# Fitting an antibody to a helical face of a carrier domain

The chemical problem at this site is that exposed leucines and a methionine sit among aspartates, a glutamate and arginines. A binder has to cover a greasy, mostly helical surface while accommodating charged neighbours that are costly to strip of water. The target is a carrier domain-containing protein from a Planctomycetota bacterium, possibly just one domain of it, and the binder is an antibody Fv.

Target sequence: MSQAIPDVVYAALAAQLGIPAADLVRRQDDGLDRLGLDSHGLMRVLLDVERALGLPSLDLDDAALESPATLVAGVAAVARGP

Starting Fv: VH: QVQLQESGPGLVKPSETLSLTCTVSGGSVSDIRYEWGWIRQPPGKGLEWIGSIFRRIMTKYNPSLKSRVTISVDTSKNQFSLKMNSMTAADTAVYYCARAEELSYDSDDGLSSYAFAYWGQGTLVTVSS VL: QSALTQPPSVSGAPGQRVAISCTGSSAKIGRGSGVHWYQQLPRTAPKLLIYGSDKRPSGVPDRFSGSQSGTSASLVITGLQPEDEADYFCQSQFGINTPGVFGTGTKVTVL

In silico complex, binder last:
């Protein structure tokens, strides 16, 4: 299955946060820590996204890890490759 | 294979700030699979988790120490560091840096096991009055 | 502290079985992703021995086993060897936002 990148990221975030994906889209500029995501949850989100998209690794910079929106953008950039 | 090495002063005066650095080799401090922690052990006593950091942005601290502890990452040097303000004799301990990772994940209940699988050798810090 | 409680010491002769309990007062051992155990040989750093209550990392002998029931966890050493003389610490993990706390520690003495 090849899901759209936003769908994969929001599903992974929703699973860790217990917040419906639609609510997370509305709050897409909130900080991940403010949404209640701790380091273990973020690590699990990144692993799930990596697996779901078949990526060899997610080499994201820190700016990508700030909010749902920046995470979507960062994953999209990595998925395009060089 | 990952290796962790603590460095910093072995002696700190009361009320001063402790600054320790953990140098990571054989791996990256920025790796998304790992969290980096500081744990201490007073001589002859048990282990106390001080805090942990993921990358440079997500920190967690032991609530009893939170007001005087800062953990940070320097990606250019592949290091992470501990600063602890207002040291007292009670802070005399061996300080360890360690790497935590997810060792198992149960998809049925969504539970992960995170544990400190790799430790530095430790460095004794004495707070002398 | 809301530490996990362990007996201060246990002892056994070589070849015997010893068990170390780990009990939480306010910790959520029964609801979390398990209890980890660390072995600390004299003057060395701790080493991960058991994770997730009952799993062994590569290289840990199968004479070490762990279990969990309710708010209590147990580490069992069968076929006790002289090199097992060490301090043993449990650590809880409960919830994604709480890394857990270490237990009070148990010294294992081989007679």
């Amino acid at each position: 299955m090849s899901q759209a990148i936003p769908d994969v990221v929001y599903a992974a975030l929703a699973a860790q946060l217990g917040i419906p994906a639609a609510d997370l889209v509305r709050r897409q500029d909130d900080g991940l820590d403010r949404l209640g995501l701790d380091s273990h949850g973020l690590m699990r989100v990144l692993l799930d996204v990596e697996r779901a998209l078949g990526l060899p690794s997610l080499d994201l910079d820190d700016a990508a890890l700030e909010s749902p929106a920046t995470l979507v953008a960062g994953v999209a950039a990595v998925a395009r490759g060089p | 294979q990952v290796q962790l090495q603590e460095s910093g002063p072995g002696l700190v005066k009361p009320s001063e700030t402790l600054s320790l650095t953990c140098t990571v080799s054989g791996g990256s401090v920025s790796d998304i699979r790992y969290e980096w922690g500081w744990i201490r052990q007073p001589p002859g006593k048990g282990l106390e988790w001080i805090g942990s950091i993921f990358r440079r942005i997500m920190t967690k601290y032991n609530p009893s120490l939170k007001s005087r502890v800062t953990i940070s990452v320097d990606t250019s040097k592949n290091q992470f560091s501990l600063k602890m303000n207002s040291m007292t004799a009670a802070d005399t301990a061996v300080y360890y840096c360690a790497r935590a990772e997810e060792l198992s994940y149960d998809s049925d209940d969504g539970l992960s096991s995170y544990a400190f699988a790799y430790w530095g050798q430790g460095t004794l810090v004495t707070v002398s009055s | 502290q809301s530490a996990l409680t362990q007996p201060p010491s246990v002892s056994g002769a070589p070849g015997q079985r010893v068990a170390i309990s780990c009990t939480g007062s306010s910790a959520k051992i029964g609801r979390g992703s398990g209890v980890h155990w660390y072995q600390q040989l004299p003057r060395t750093a701790p080493k991960l021995l058991i994770y997730g209550s009952d799993k062994r990392p590569s290289g840990v002998p199968d004479r070490f086993s762990g279990s969990q029931s309710g708010t209590s966890a147990s580490l069992v050493i069968t076929g006790l060897q002289p090199e097992d003389e060490a301090d043993y610490f449990c650590q809880s993990q409960f919830g994604i936002n709480t890394p857990g706390v270490f237990g009070t520690g148990t010294k294992v003495t081989v007679l």

All structures and binding outcomes here come from computation rather than experiment. Antibody residues carry H: or L: for the heavy or light chain, target residues have no prefix, and numbering is sequential along each chain. Each variant is built on and compared with the reference, meaning the best design so far.

## 1. H:Phe54 and H:Tyr114

With serine in place of H:Phe54 and arginine in place of H:Tyr114, predicted affinity is far lower. In the reference, the CDR-H2 phenylalanine covers Ser39, Leu42, Met43 and Leu46, while the CDR-H3 tyrosine lies against His40 and Met43 and hydrogen-bonds to the His40 backbone. The variant has no reliable pose. Lost aromatic packing is a plausible cause, though neither mutation is isolated.

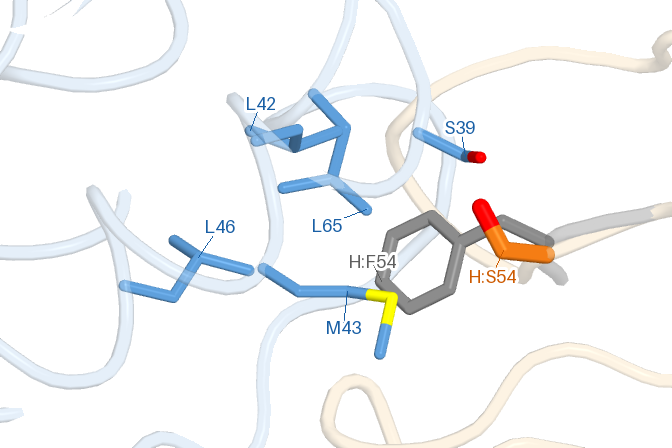
Serine (orange) in place of H:Phe54 (gray), laid onto the reference pose, with target Ser39, Leu42, Met43, Leu46 and Leu65 in blue. Here and below, any dashes link polar atoms that lie close in one sampled model; the text follows the consensus of the predictions, so the two can differ.

## 2. H:Tyr105 and H:Ser112

If histidine goes in place of H:Tyr105 and asparagine in place of H:Ser112, the reference remains the better predicted binder. Both CDR-H3 positions face Arg44, which the tyrosine rests against and the serine only grazes. A smaller ring may cover the arginine less well, but the variant's placement is too uncertain to tell.

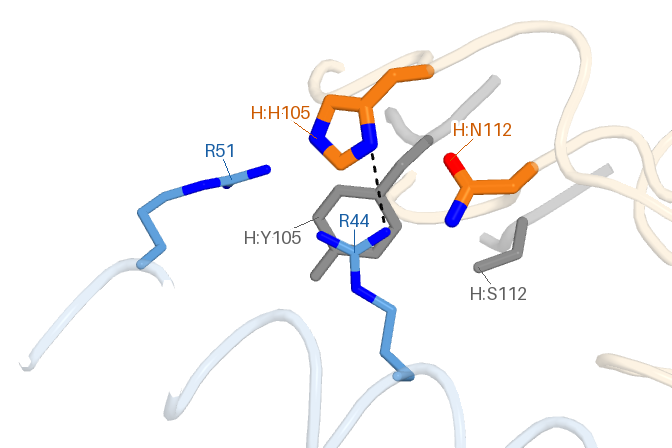
Histidine in place of H:Tyr105 and asparagine in place of H:Ser112, near target Arg44 and Arg51.

## 3. H:Arg33

For histidine in place of H:Arg33, the computed change in binding is a large increase. The CDR-H1 arginine contacts only Leu47. Histidine keeps that contact, adds Glu50 and Ser57, and hydrogen-bonds to Glu50, suggesting that a compact polar ring suits this border between greasy and charged surface. Elsewhere, H:Ile32 gains Leu58 and L:Asn97 loses its backbone hydrogen bond to Asp38. This variant becomes the reference.

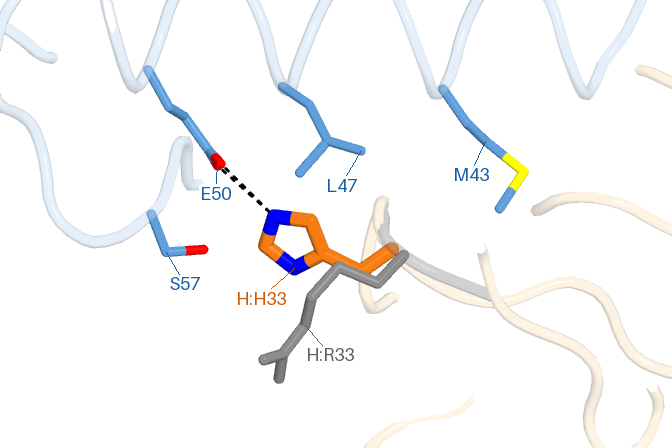
Histidine in place of H:Arg33, with target Met43, Leu47, Glu50 and Ser57.

## 4. H:Ile32

The variant with threonine in place of H:Ile32 is expected to sink far below the reference in affinity. This CDR-H1 isoleucine sits against Leu46 and Leu58. Threonine is similarly branched but shorter and polar, so it probably makes a poor partner for leucines, although no dependable pose confirms this.

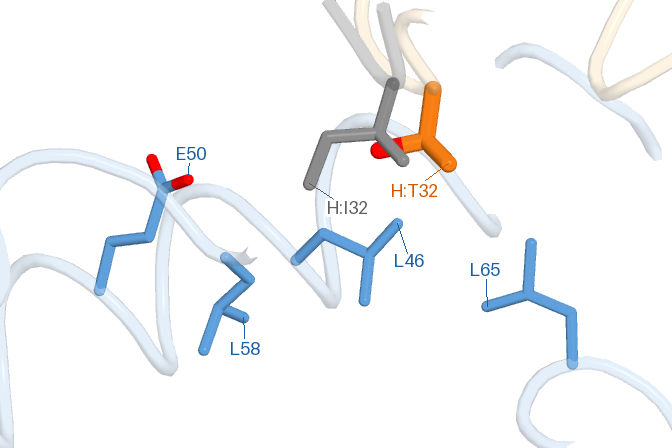
Threonine in place of H:Ile32, laid onto the reference pose beside target Leu46, Glu50, Leu58 and Leu65.

## 5. H:His33 and L:Ile96

Once phenylalanine is in place of H:His33 and glutamate in place of L:Ile96, modelled affinity is far lower. The new contacts are uncertain, but phenylalanine cannot supply histidine's hydrogen bond to Glu50. The CDR-L3 isoleucine has no steady contact to lose, yet an added negative charge near an acidic target could also hurt.

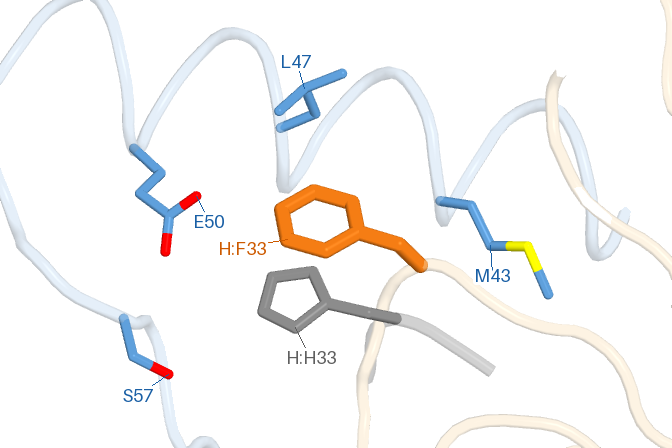
Phenylalanine in place of H:His33, with target Met43, Leu47, Glu50 and Ser57.

## 6. H:Arg55

If serine goes in place of H:Arg55, the reference is predicted to bind far better. This CDR-H2 arginine forms a salt bridge with Asp62, hydrogen-bonds to the Leu60 backbone and leans on Leu65. The variant cannot be placed reliably, but serine lacks both the charge and the reach, which likely explains the cost of this single mutation.

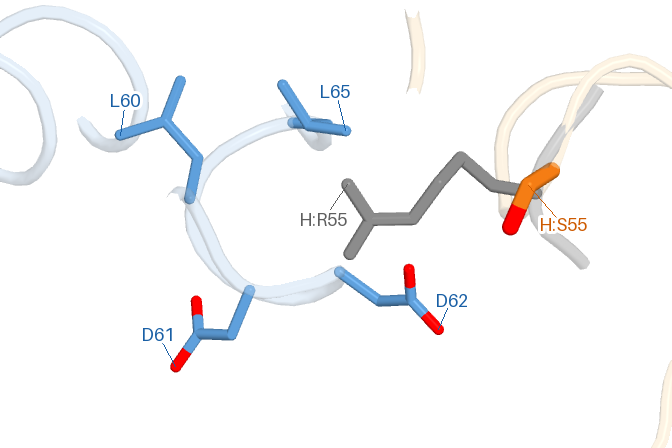
Serine in place of H:Arg55, laid onto the reference pose near target Leu60, Asp61, Asp62 and Leu65.

## 7. H:Tyr105 and L:Gly95

Glutamine in place of H:Tyr105, with tyrosine in place of L:Gly95, gives a large decrease in computed binding. The ring that rests on Arg44 is gone. The glycine makes no steady target contact, but a bulky replacement could distort CDR-L3. Without a trustworthy pose, either explanation remains open.

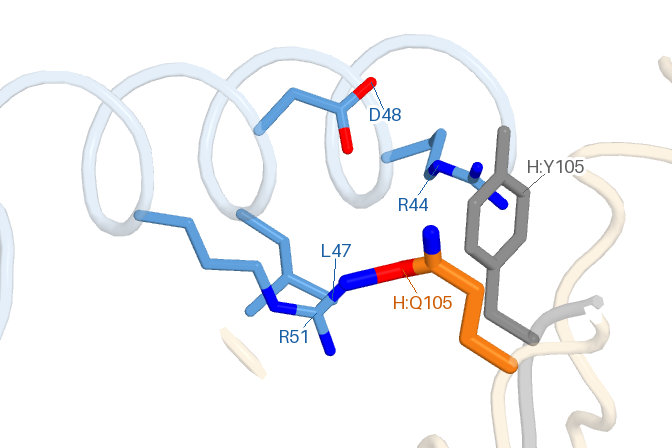
Glutamine in place of H:Tyr105, with target Arg44, Leu47, Asp48 and Arg51.

## 8. H:His33, H:Arg55 and H:Glu102

With arginine in place of H:His33, aspartate in place of H:Arg55 and glycine in place of H:Glu102, expected affinity falls far below the reference. No clear pose emerges. The mutations undo variant 3, put an acid where Asp62 has a positive partner, and remove a CDR-H3 side chain that touches Leu47 and pairs with Arg44. Variants 3 and 6 make the first two changes likely contributors.

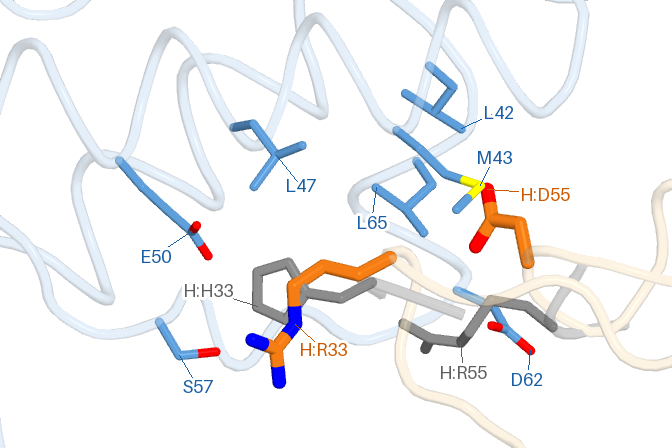
Aspartate in place of H:Arg55 and arginine in place of H:His33, laid onto the reference pose near target Leu47, Glu50, Asp62 and Leu65.

## 9. L:Gln93

Once threonine is in place of L:Gln93, predicted affinity is essentially unchanged. The CDR-L3 glutamine only brushes His40, and threonine makes no lasting contact, so little seems to be at stake. The mutation is not carried forward.

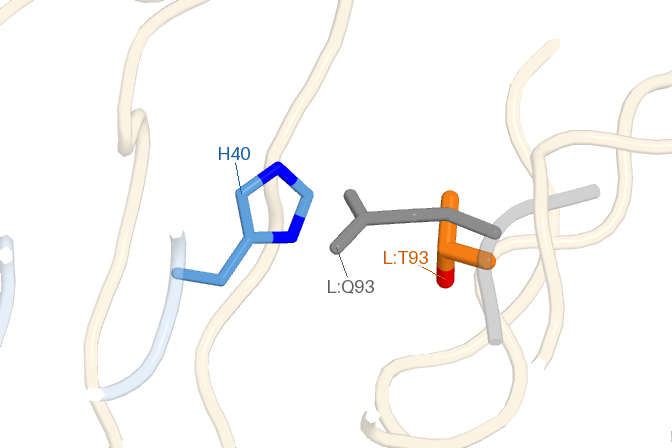
Threonine in place of L:Gln93, near target His40.

## 10. H:Arg55, H:Met58 and H:Glu102

Put tyrosine in place of H:Arg55, phenylalanine in place of H:Met58 and leucine in place of H:Glu102, and the reference is by far the better modelled binder. The salt bridges to Asp62 and Arg44 become impossible, and a rigid ring replaces the flexible CDR-H2 methionine lying along Asp38, Ser39 and Leu42. The pose is unresolved, but losing the arginine is again a reasonable suspect.

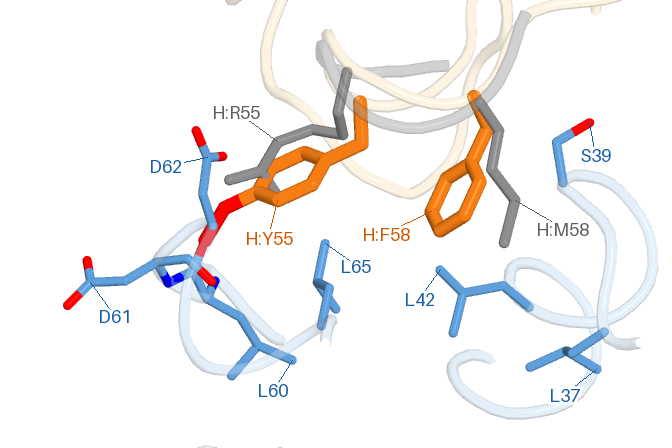
Tyrosine in place of H:Arg55 and phenylalanine in place of H:Met58, near target Ser39, Leu42, Asp62 and Leu65.

## 11. H:Ile32, H:Ile57 and L:Ile96

For lysine in place of H:Ile32, proline in place of H:Ile57 and leucine in place of L:Ile96, computed binding decreases. The pose shifts. Lysine trades Leu46 and Leu58 for Leu47, a salt bridge with Glu50 and a hydrogen bond to the Pro56 backbone. In CDR-H2, proline meets Leu60 and Asp61 instead of Asp62 and Leu65. The new leucine reaches Leu32, Asp33, Asp38 and Leu42.

H:Arg55 also gains a salt bridge to Glu50, but H:His33 loses its hydrogen bond there, H:Glu35 loses its bond to Ser39, and H:Phe54 leaves Leu42. The new contacts apparently fail to repay those displaced.

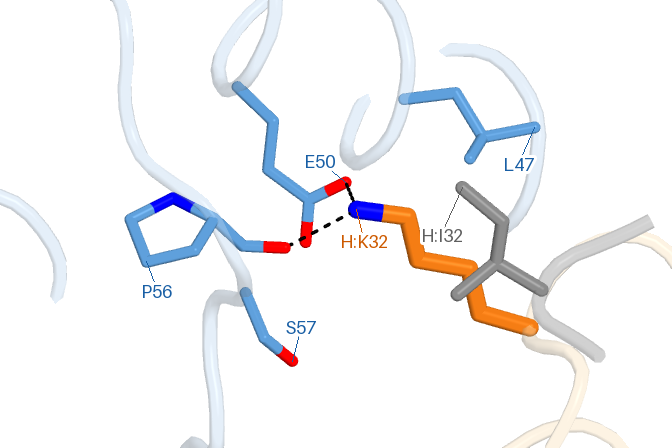
Lysine in place of H:Ile32, with the reference laid onto the new pose near target Leu47, Glu50, Pro56 and Ser57.

## 12. H:His33 and H:Arg55

The variant with isoleucine in place of H:His33 and asparagine in place of H:Arg55 is predicted to drop far below the reference in affinity. Its binding geometry is uncertain. Isoleucine's side chain cannot hydrogen-bond to Glu50 and asparagine cannot form a salt bridge with Asp62, so both target acids probably lose good partners.

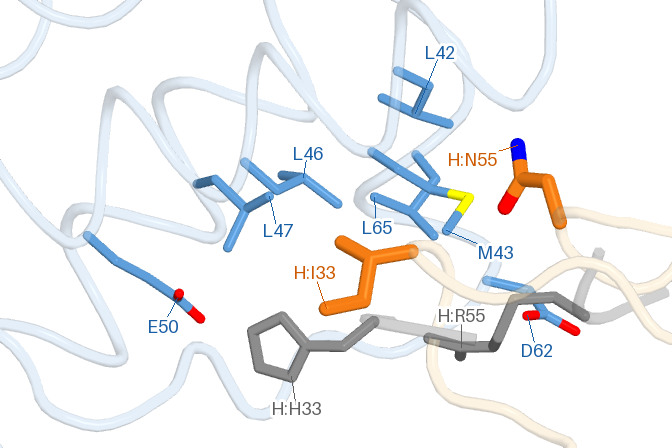
Asparagine in place of H:Arg55 and isoleucine in place of H:His33, laid onto the reference pose near target Leu47, Glu50, Asp62 and Leu65.

## 13. H:Glu102 and H:Tyr114

Once leucine is in place of H:Glu102 and phenylalanine in place of H:Tyr114, predicted affinity is higher. Leucine stays against Arg44, giving up the salt bridge and Leu47. Phenylalanine still covers His40 and Met43, without the hydrogen bond to the His40 backbone. Meanwhile H:Tyr105 gains hydrogen bonds to Gln16 and Asp48 and picks up Leu47, which H:His33 releases.

The lost polar bonds may barely repay their desolvation cost, though the credit cannot be divided between the mutations. Both go into the new reference.

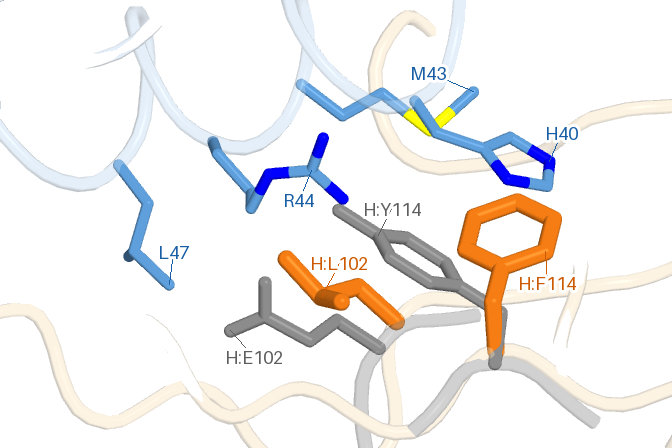
Phenylalanine in place of H:Tyr114 and leucine in place of H:Glu102, with target His40, Met43, Arg44 and Leu47.

## 14. H:Glu35

If leucine goes in place of H:Glu35, the reference is expected to bind far better. The CDR-H1 glutamate hydrogen-bonds to Ser39 and His40, whereas leucine merely rests against them and Met43. H:Lys60 also loses its hydrogen bond to His40, H:Tyr105 loses its bond to Gln16, and Leu46 passes from H:Ile32 to H:Phe54. Covering polar groups without offering a partner probably accounts for the penalty.

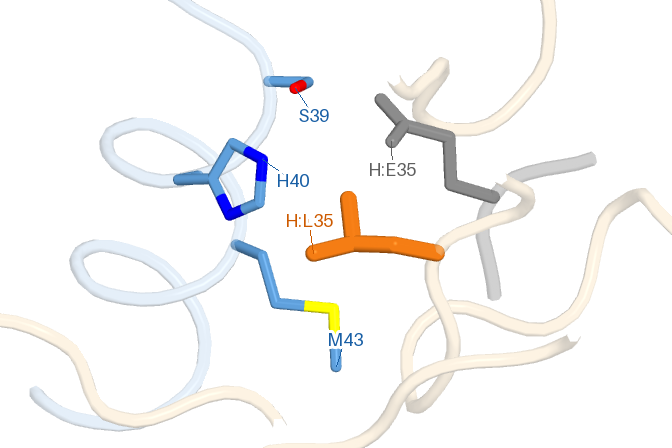
Leucine in place of H:Glu35, with target Ser39, His40 and Met43.

## 15. H:Tyr34, H:Leu102 and H:Phe114

For arginine in place of H:Tyr34, phenylalanine in place of H:Leu102 and tyrosine in place of H:Phe114, computed binding increases. Where leucine touches only Arg44, H:Phe102 spans His40, Met43, Arg44 and Leu47. The restored H:Tyr114 keeps His40 and Met43, and H:Arg34 in CDR-H1 just skims Met43, like its predecessor.

H:Lys60 gains contact with Asp38 and H:Tyr105 with Arg51, while hydrogen bonds from H:Glu35 and H:Lys60 to His40, and from H:Tyr105 to Gln16, disappear. The broader aromatic packing is a plausible explanation, but no variant isolates it. All three mutations are kept.

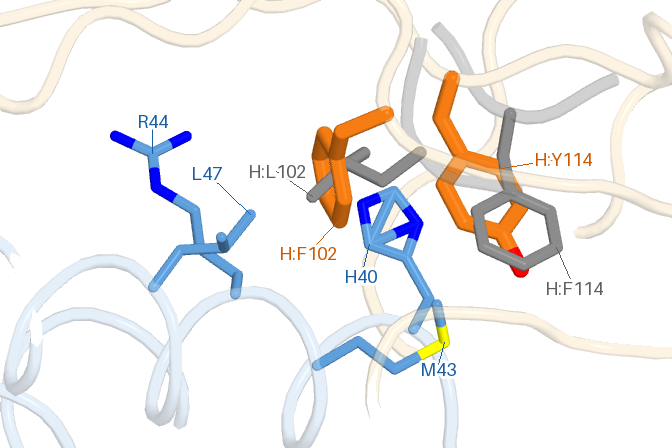
Phenylalanine in place of H:Leu102 and tyrosine in place of H:Phe114, with target His40, Met43, Arg44 and Leu47.

## The resulting design and what the target wants

Variant 15 is the best overall and is predicted to bind far better than the start. Its net mutations are histidine in place of H:Arg33, arginine in place of H:Tyr34 and phenylalanine in place of H:Glu102.

Final Fv: VH: QVQLQESGPGLVKPSETLSLTCTVSGGSVSDIHREWGWIRQPPGKGLEWIGSIFRRIMTKYNPSLKSRVTISVDTSKNQFSLKMNSMTAADTAVYYCARAEFLSYDSDDGLSSYAFAYWGQGTLVTVSS VL: QSALTQPPSVSGAPGQRVAISCTGSSAKIGRGSGVHWYQQLPRTAPKLLIYGSDKRPSGVPDRFSGSQSGTSASLVITGLQPEDEADYFCQSQFGINTPGVFGTGTKVTVL

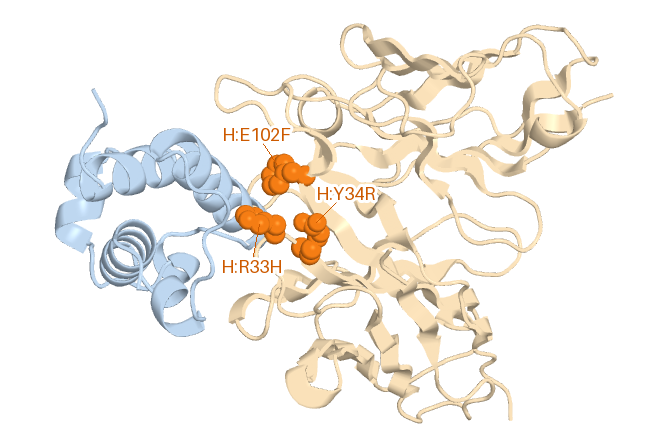
The whole final complex, with the target pale blue, the binder pale orange and side chains that differ from the start as orange spheres.

The predictions favor hydrophobic cover from the heavy chain: H:Ile32 on Leu46, Leu58 and Leu60, and the rings of H:Phe54, H:Phe102 and H:Tyr114 around Met43. H:Ile57 and H:Met58 extend that cover, and H:Tyr105 lies along the helix from Arg44 to Arg51. Of these, only H:Ile32 is tested alone, so the other preferences are less certain.

Around that core they favor specific polar partners, each supported by a single mutation: H:His33 for Glu50, H:Glu35 for Ser39, and H:Arg55 for Asp62 and the Leu60 backbone. In the final model, H:Lys60 also pairs with Asp38, and CDR-L3 adds hydrogen bonds around Gly36, Asp38 and His40.

The predictions argue against removing those three polar partners, making the hydrophobic contacts smaller or more polar, and chasing new contacts at the expense of the pose. A salt bridge is not automatically worth keeping, either: opposite Arg44, the better-predicted designs carry a nonpolar side chain in place of H:Glu102.